# Mutating a nanobody against a Robiginitomaculaceae protein

Our target is a response regulatory domain-containing protein from Robiginitomaculaceae.

Target sequence: MRRFLLVDDDEHEFMFVKFLLKDRYKNDFTLTYAQNIEEAQTHLAKEGVDVILLDDRLSRGLTSADSIPQLQKAAFNVPIIVISKDIDAKHLKDRRRLGITKVVDKFKLRDELANGLLD

Starting nanobody, numbered sequentially along the chain: QVQLAETGGGLVQPGGARTLSCAASESISSLYLMGWYRQAPGKPRELVAEINSTGRENYGDSLKGRFTISRDNAANTVNLQMNNLAPEDTALYYCNAVILLAYSASQYWGQGTQVTVSS

Structure prediction before any mutation:
């Protein structure tokens, strides 16, 4: 059973991800939801997470370049997949330095899951 | 905005049967998921049955075999056939619908219809 954490400030995007994961994996996964970095750090301190799904942009202008270092303080060596509407954004060009496992186009997430993104 | 209207509730004797119907304000073929939940007093709302746009069904624990969900595209309804009803099936039954957009989901609920199995 894979354990996912979604960090995304939009509850409707959370519901979208939840329904896609349920359709793909049925009951053979868990999805924890955090609306901000502080909530994400709280979850990471309490329970193990196999993959972090991180929305590239959070409230108050934060990008994954801001978010990832703070998540890594709580979750050393957990793969981070960034979900972005602009995979060519300047802050995403140095993915290895940021510690990003993969950047996924937000509007192609369904196809990426069907092709085994999280298998 | 999707409006949902439930019908078919009422008083039924133990061992009896009843069909609930949910009419949607939009074509049910455009909805990602429709289903039925129930809530008894003092208990959390629980899944009864759901059906997706391709006809895949899912049932709450211990309800498969007694309860059957189906779509009627001509009537634009989702129906719940309930058989062999028992007092523990007494609850307020809610219709639910989900719309998926490019990277967002929205949920809609009906007002609920009461099913009461013997007093």
């Amino acid at each position: 059973m894979r354990r996912f954490l979604l960090v995304d400030d939009d509850e409707h995007e959370f519901m979208f991800v939840k329904f896609l994961l349920k359709d793909r994996y049925k009951n053979d996964f868990t999805l924890t939801y955090a609306q901000n970095i502080e909530e994400a750090q709280t979850h990471l301190a309490k329970e193990g997470v196999d993959v972090i799904l991180l929305d590239d942009r959070l409230s108050r202008g934060l990008t994954s370049a801001d978010s990832i270092p703070q998540l890594q303080k709580a979750a050393f060596n957990v793969p981070i997949i960034v979900i972005s509407k602009d995979i060519d954004a300047k802050h995403l060009k140095d993915r290895r330095r940021l510690g990003i496992t993969k950047v996924v186009d937000k509007f192609k997430l369904r196809d990426e899951l069907a092709n085994g993104l999280l298998d | 905005q999707v409006q949902l209207a439930e019908t078919g509730g009422g008083l039924v004797q133990p061992g009896g049967a009843r069909t609930l119907s949910c009419a949607a304000s939009e074509s049910i073929s455009s909805l990602y998921l429709m289903g039925w939940y129930r809530q008894a007093p003092g208990k959390p709302r629980e899944l009864v049955a759901e059906i997706n746009s391709t006809g895949r069904e899912n049932y709450g624990d211990s309800l498969k075999g007694r309860f059957t969900i189906s779509r009627d595209n001509a009537a634009n309804t989702v129906n719940l056939q309930m058989n062999n009803l028992a007092p523990e099936d007494t609850a307020l039954y809610y219709c639910n619908a989900v719309i998926l957009l490019a990277y967002s989901a929205s949920q809609y609920w009906g007002q609920g219809t009461q099913v009461t199995v013997s007093s």

Every structure and effect on binding here comes from computer prediction, with nothing measured at the bench.

## 1. Positions 56 and 105

We begin with glutamate in place of the binder's Arg56 and lysine in place of its Ala105: probably a worse binder, by prediction. Arg56, in CDR2, forms a salt bridge with the target's Asp23, while Ala105, in CDR3, nestles against the target's Met15, Phe16 and Phe19. The mutant cannot be placed reliably. Glutamate might repel Asp23, or lysine might crowd that greasy patch. We keep the starting design.

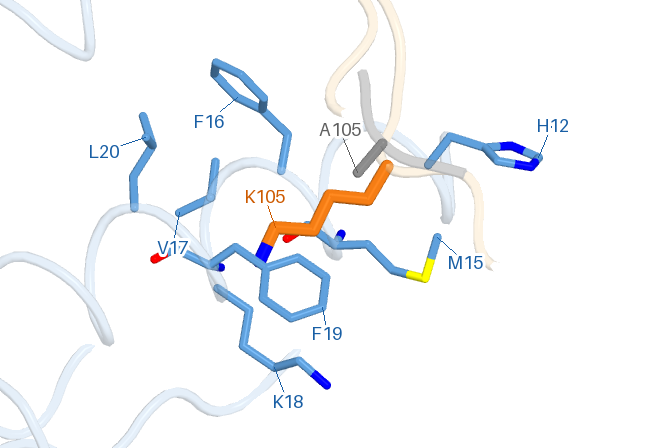
Lysine in place of Ala105, overlaid on the starting pose near the target's His12, Met15, Phe16 and Phe19, with the old side chain gray, the new one orange and target residues blue. Dashes in these pictures mark polar contacts in a single prediction; the description keeps to bonds found in a majority of the models.

## 2. Position 32

Provided we have phenylalanine in place of Tyr32, in CDR1, the binder's hold is predicted to tighten. Tyrosine leans on the target's Phe19 and hydrogen-bonds to its backbone. Phenylalanine gives up that bond but touches the target's Phe19, Asp23 and Arg110, so the ring may settle better without its hydroxyl. The binder's Asn52 and Arg56 also gain hydrogen bonds to Asp23. This becomes the current lead.

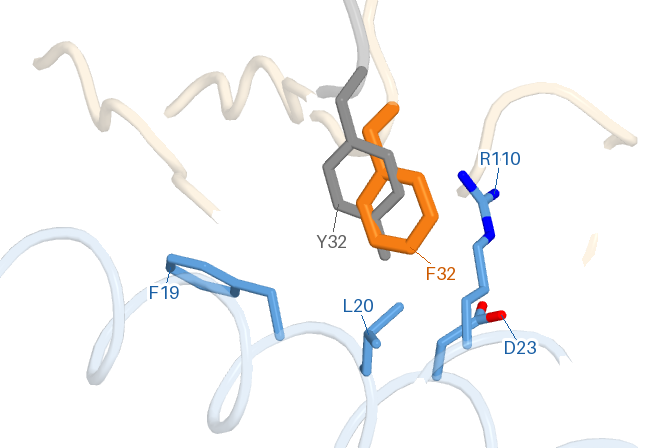
Phenylalanine in place of Tyr32, beside the target's Phe19, Leu20, Asp23 and Arg110.

## 3. Position 50

Glycine in place of Glu50 makes predicted binding far weaker. This CDR2 glutamate forms a salt bridge with Lys22, on a target helix. Glycine has no side chain to offer, and the model finds no dependable pose, suggesting that the charge pair helps anchor the binder.

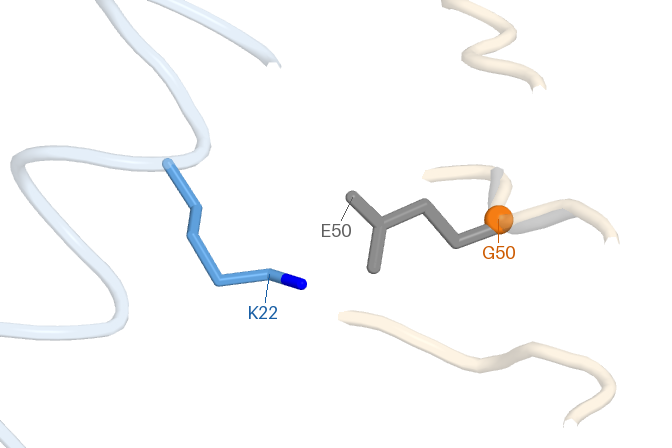
Glycine in place of Glu50, overlaid on the lead's pose near the target's Lys22.

## 4. Position 33

By the model's reckoning, phenylalanine in place of Leu33 gives a stronger binder than the current lead. Leucine, in CDR1, contacts only the target's Phe19. The broader ring also reaches the target's Lys22 and Asp23, plausibly covering more of the helix, and the binder's Arg56 regains its salt bridge with Asp23. We carry Phe33 forward alongside Phe32.

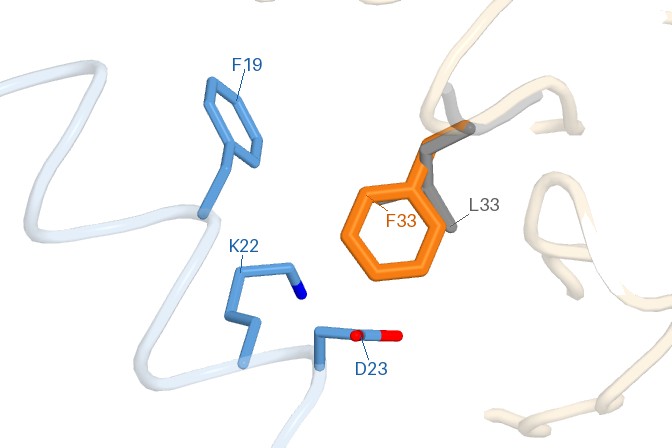
Phenylalanine in place of Leu33, beside the target's Phe19, Lys22 and Asp23.

## 5. Position 33

From what the model says, glutamine in place of Phe33 likely diminishes binding a great deal. Where the ring spans the target's Phe19, Lys22 and Asp23, glutamine only grazes Phe19. A flexible, polar side chain seems a poor substitute for that flat surface, even though the binder's Tyr103 picks up contact with the target's Val17.

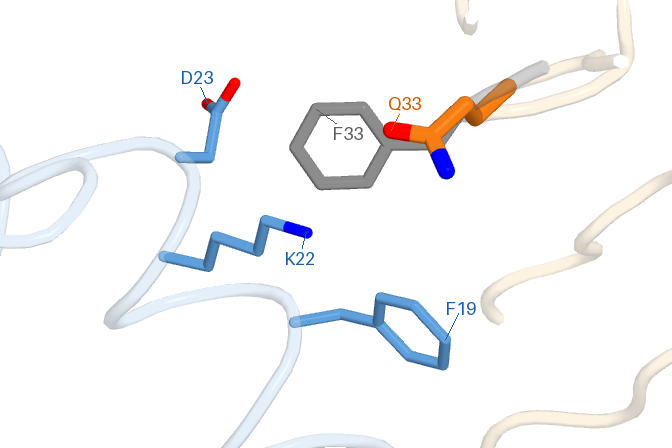
Glutamine in place of Phe33, with the target's Phe19, Lys22 and Asp23.

## 6. Positions 33 and 56

Now we evaluate leucine in place of Phe33 with lysine in place of Arg56, and the result is predicted to bind far more loosely than the current lead. Leucine hardly reaches the target's Phe19. Lysine keeps the hydrogen bond to the target's Asp23 backbone and rests on its Lys26, but loses the salt bridge. We already know the model prefers phenylalanine to leucine here; lysine's share is untested on its own.

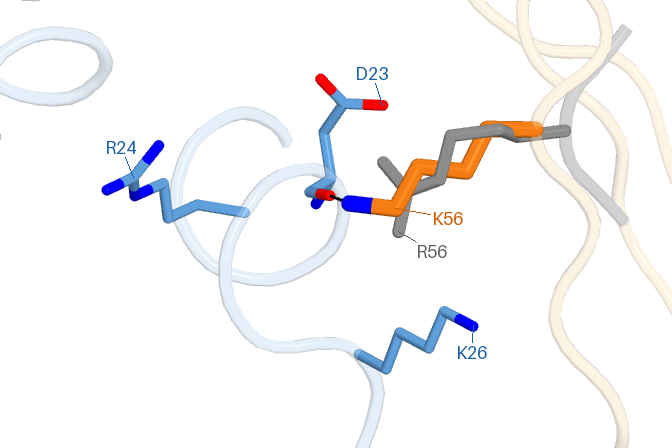
Lysine in place of Arg56, near the target's Asp23, Arg24 and Lys26.

## 7. Position 103

Leucine in place of Tyr103: probably a much worse binder, the prediction says. This CDR3 tyrosine lies among the target's Glu13, Phe16, Ile83, Lys106 and Phe107, where helix and loop residues meet. With leucine, no convincing complex emerges. It is hydrophobic too, so perhaps its shape fits poorly in this setting.

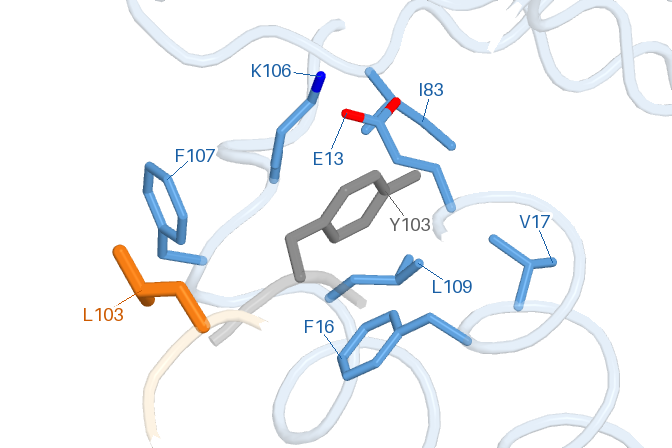
Leucine in place of Tyr103, overlaid on the lead's pose near the target's Glu13, Phe16, Ile83, Lys106 and Phe107.

## 8. Position 105

With methionine in place of Ala105, we expect the binder's hold to loosen sharply. Alanine sits against the target's Met15 and Phe16, close enough for a backbone-to-backbone hydrogen bond with its His12. The mutant's placement is uncertain. A long side chain may prevent that close approach, which would also fit our earlier mutant containing lysine here.

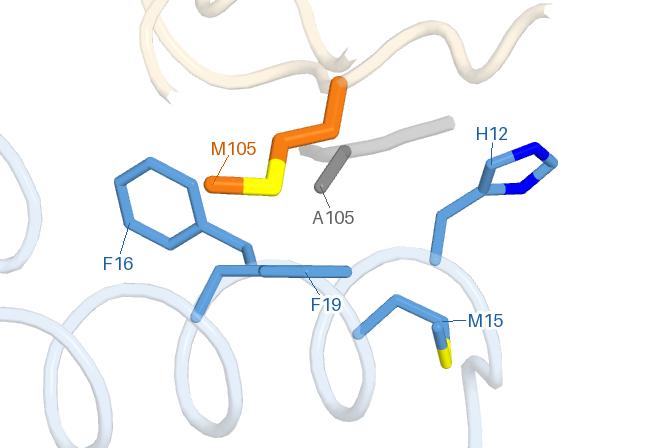
Methionine in place of Ala105, with the target's His12, Met15, Phe16 and Phe19.

## 9. Position 57

Tyrosine in place of Glu57 makes computed binding much weaker. Both residues hydrogen-bond through the CDR2 backbone to Lys26, in a target loop. Next door, the binder's Arg56 loses its salt bridge with the target's Asp23, but also escapes the like charge of Lys26. These contacts do not readily explain so large a drop.

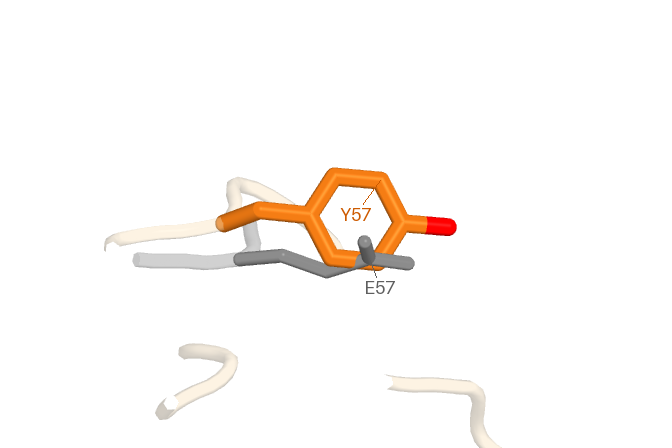
Tyrosine in place of Glu57, with no target residue close enough to be drawn.

## 10. Position 50

As the model reckons it, valine in place of Glu50 gives a far weaker binder than the current lead. The binding arrangement becomes unclear, as it did with glycine. Valine supplies some bulk but cannot pair with the target's Lys22, which points toward charge as the missing ingredient.

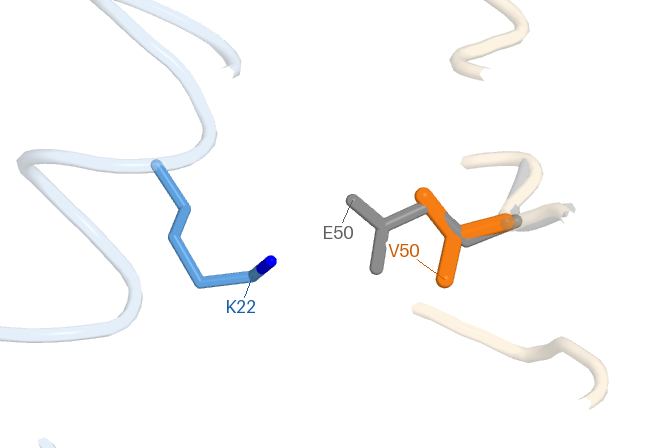
Valine in place of Glu50, overlaid on the lead's pose near the target's Lys22.

## 11. Position 103

Going by the model, asparagine in place of Tyr103 likely cuts binding severely. Tyrosine's contacts include the target's Phe16 and Phe107, and a small polar amide is presumably a poor companion for those rings. We have no trustworthy pose with which to check.

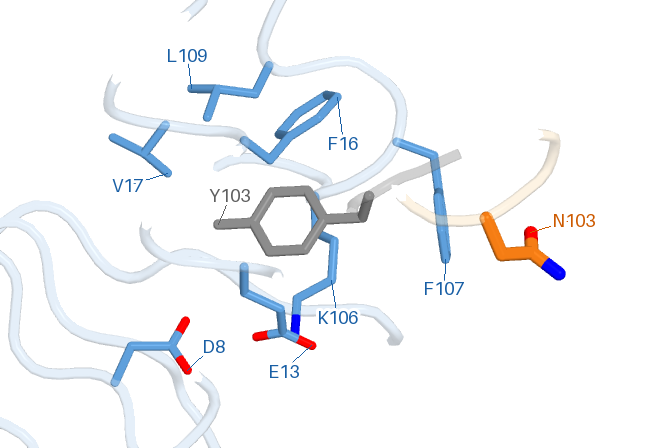
Asparagine in place of Tyr103, overlaid on the lead's pose near the target's Glu13, Phe16, Lys106 and Phe107.

## 12. Position 33

Here it is arginine in place of Phe33, and the predicted grip is far looser than the current lead's. You might imagine arginine pairing with the target's Asp23, but no reliable arrangement appears. Losing the ring against the target's Phe19, and bringing positive charge near its Lys22, could both hurt.

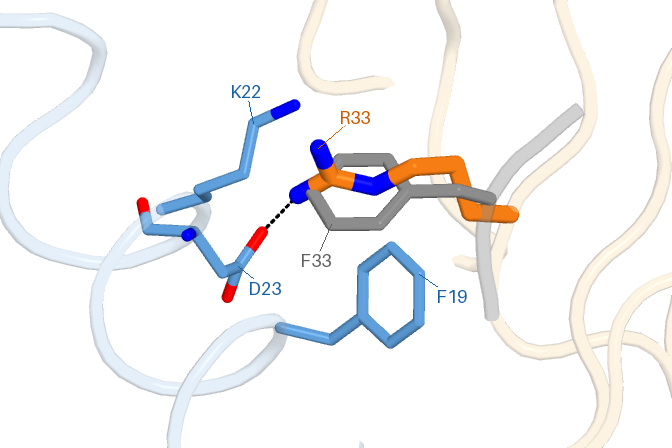
Arginine in place of Phe33, with the target's Phe19, Lys22 and Asp23.

## 13. Position 98

Threonine in place of Val98: on the computed evidence, probably a far worse binder. This CDR3 valine presses against the target's Phe19. Threonine has nearly the same shape, yet the model cannot settle on a complex. Trading a methyl for a hydroxyl may be costly in so nonpolar a contact.

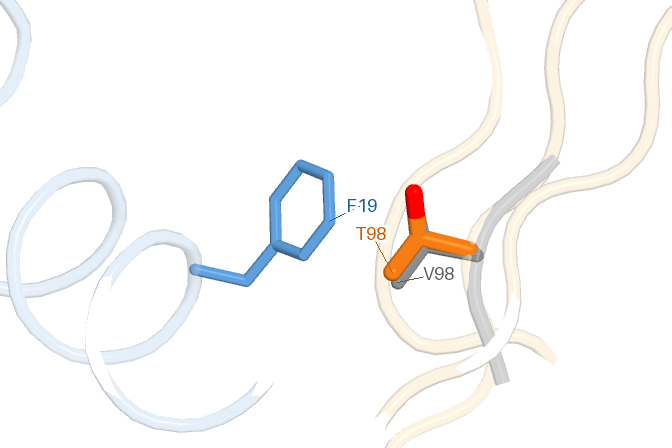
Threonine in place of Val98, overlaid on the lead's pose near the target's Phe19.

## 14. Position 98

Give the binder leucine in place of Val98, and its hold is expected to slacken greatly. Leucine stays nonpolar, but it is longer and branches farther out, and again the pose is doubtful. Taken with threonine, this suggests that the spot beside the target's Phe19 demands both the right shape and the right chemistry.

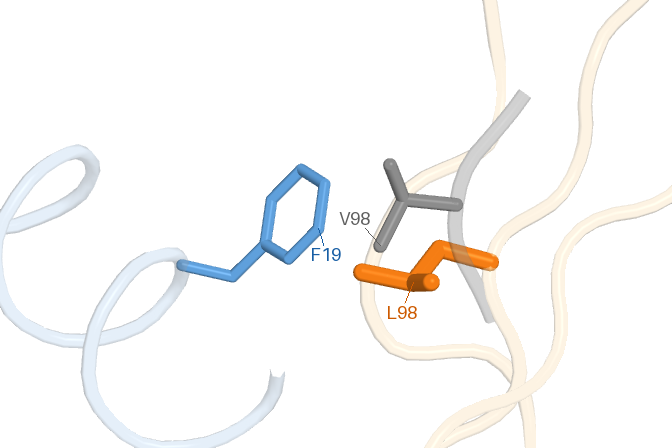
Leucine in place of Val98, beside the target's Phe19.

## 15. Positions 102 and 107

Leucine in place of Ala102, together with tyrosine in place of Gln107, makes modelled binding far weaker. Both sit in CDR3, where alanine touches the target's Phe107 and glutamine its Met15 and Phe19. The mutant has no credible placement. Extra bulk may crowd either site, but we cannot tell which mutation is responsible.

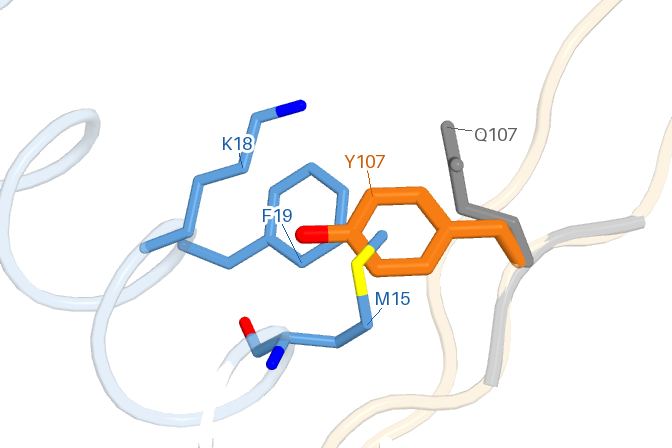
Tyrosine in place of Gln107, overlaid on the lead's pose near the target's Met15, Lys18 and Phe19.

## 16. Position 50

In the model's estimation, lysine in place of Glu50 leaves a much weaker binder than the current lead. A positive charge would now face the target's Lys22, and no firm pose emerges. Glycine, valine and lysine all forfeit the salt bridge, which is the simplest explanation for their shared outcome.

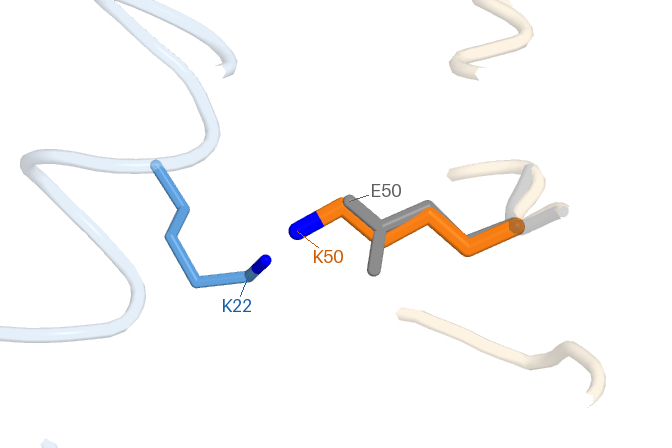
Lysine in place of Glu50, overlaid on the lead's pose near the target's Lys22.

## 17. Positions 103 and 106

The model says that valine in place of Tyr103, with tyrosine in place of Ser106, likely enhances binding. Valine keeps contact with the target's Phe16, Lys106 and Phe107 while letting go of Glu13 and Ile83. The binder's Ser106 has no steady partner, whereas tyrosine there rests against the target's His12. The binder's Arg56 loses its salt bridge with the target's Asp23, so that pairing appears dispensable.

Why does this pair fare better than leucine or asparagine alone at 103? Valine may fit better, or the added ring may compensate; neither mutation is tested separately. We keep both.

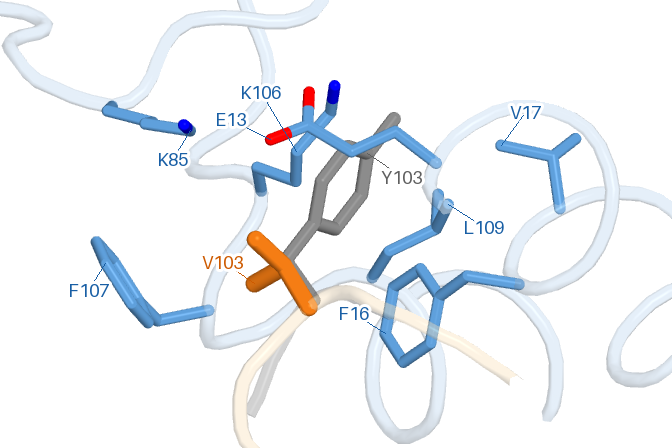
Valine in place of Tyr103, near the target's Glu13, Phe16, Lys106 and Phe107.

## What this target wants

Our best design carries Phe32, Phe33, Val103 and Tyr106. It has a confidently modelled interface and is predicted to bind far better than the starting nanobody.

Final sequence: QVQLAETGGGLVQPGGARTLSCAASESISSLFFMGWYRQAPGKPRELVAEINSTGRENYGDSLKGRFTISRDNAANTVNLQMNNLAPEDTALYYCNAVILLAVSAYQYWGQGTQVTVSS

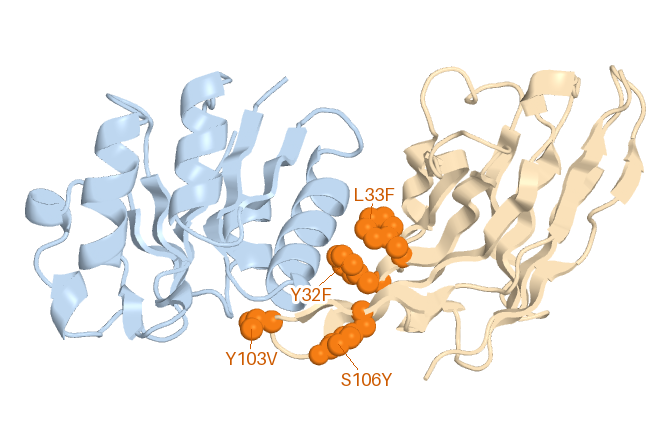
The whole final complex, with the target pale blue, the binder pale orange and the side chains that differ from the start as orange spheres.

The predictions favor nonpolar cover for the target's Phe19, from phenylalanines at binder positions 32 and 33 and a compact valine at 98. They favor glutamate at 50, facing the target's Lys22. Nearby, the binder's Asn52 and Arg56 hydrogen-bond to the target's Asp23, and binder residues 57 to 59 meet the loop at Lys26 and Asn27.

Around the target's Phe16, the preferred design keeps the binder's Leu100 and small Ala105, and combines valine at 103 with tyrosine at 106, which reaches the target's His12.

What should you avoid? The predictions argue against removing the negative charge at 50, giving up the ring at 33, making 98 polar or larger, lengthening 105, or putting tyrosine at 57. They also disfavor leucine or asparagine alone at 103, and enlarging 102 and 107 together.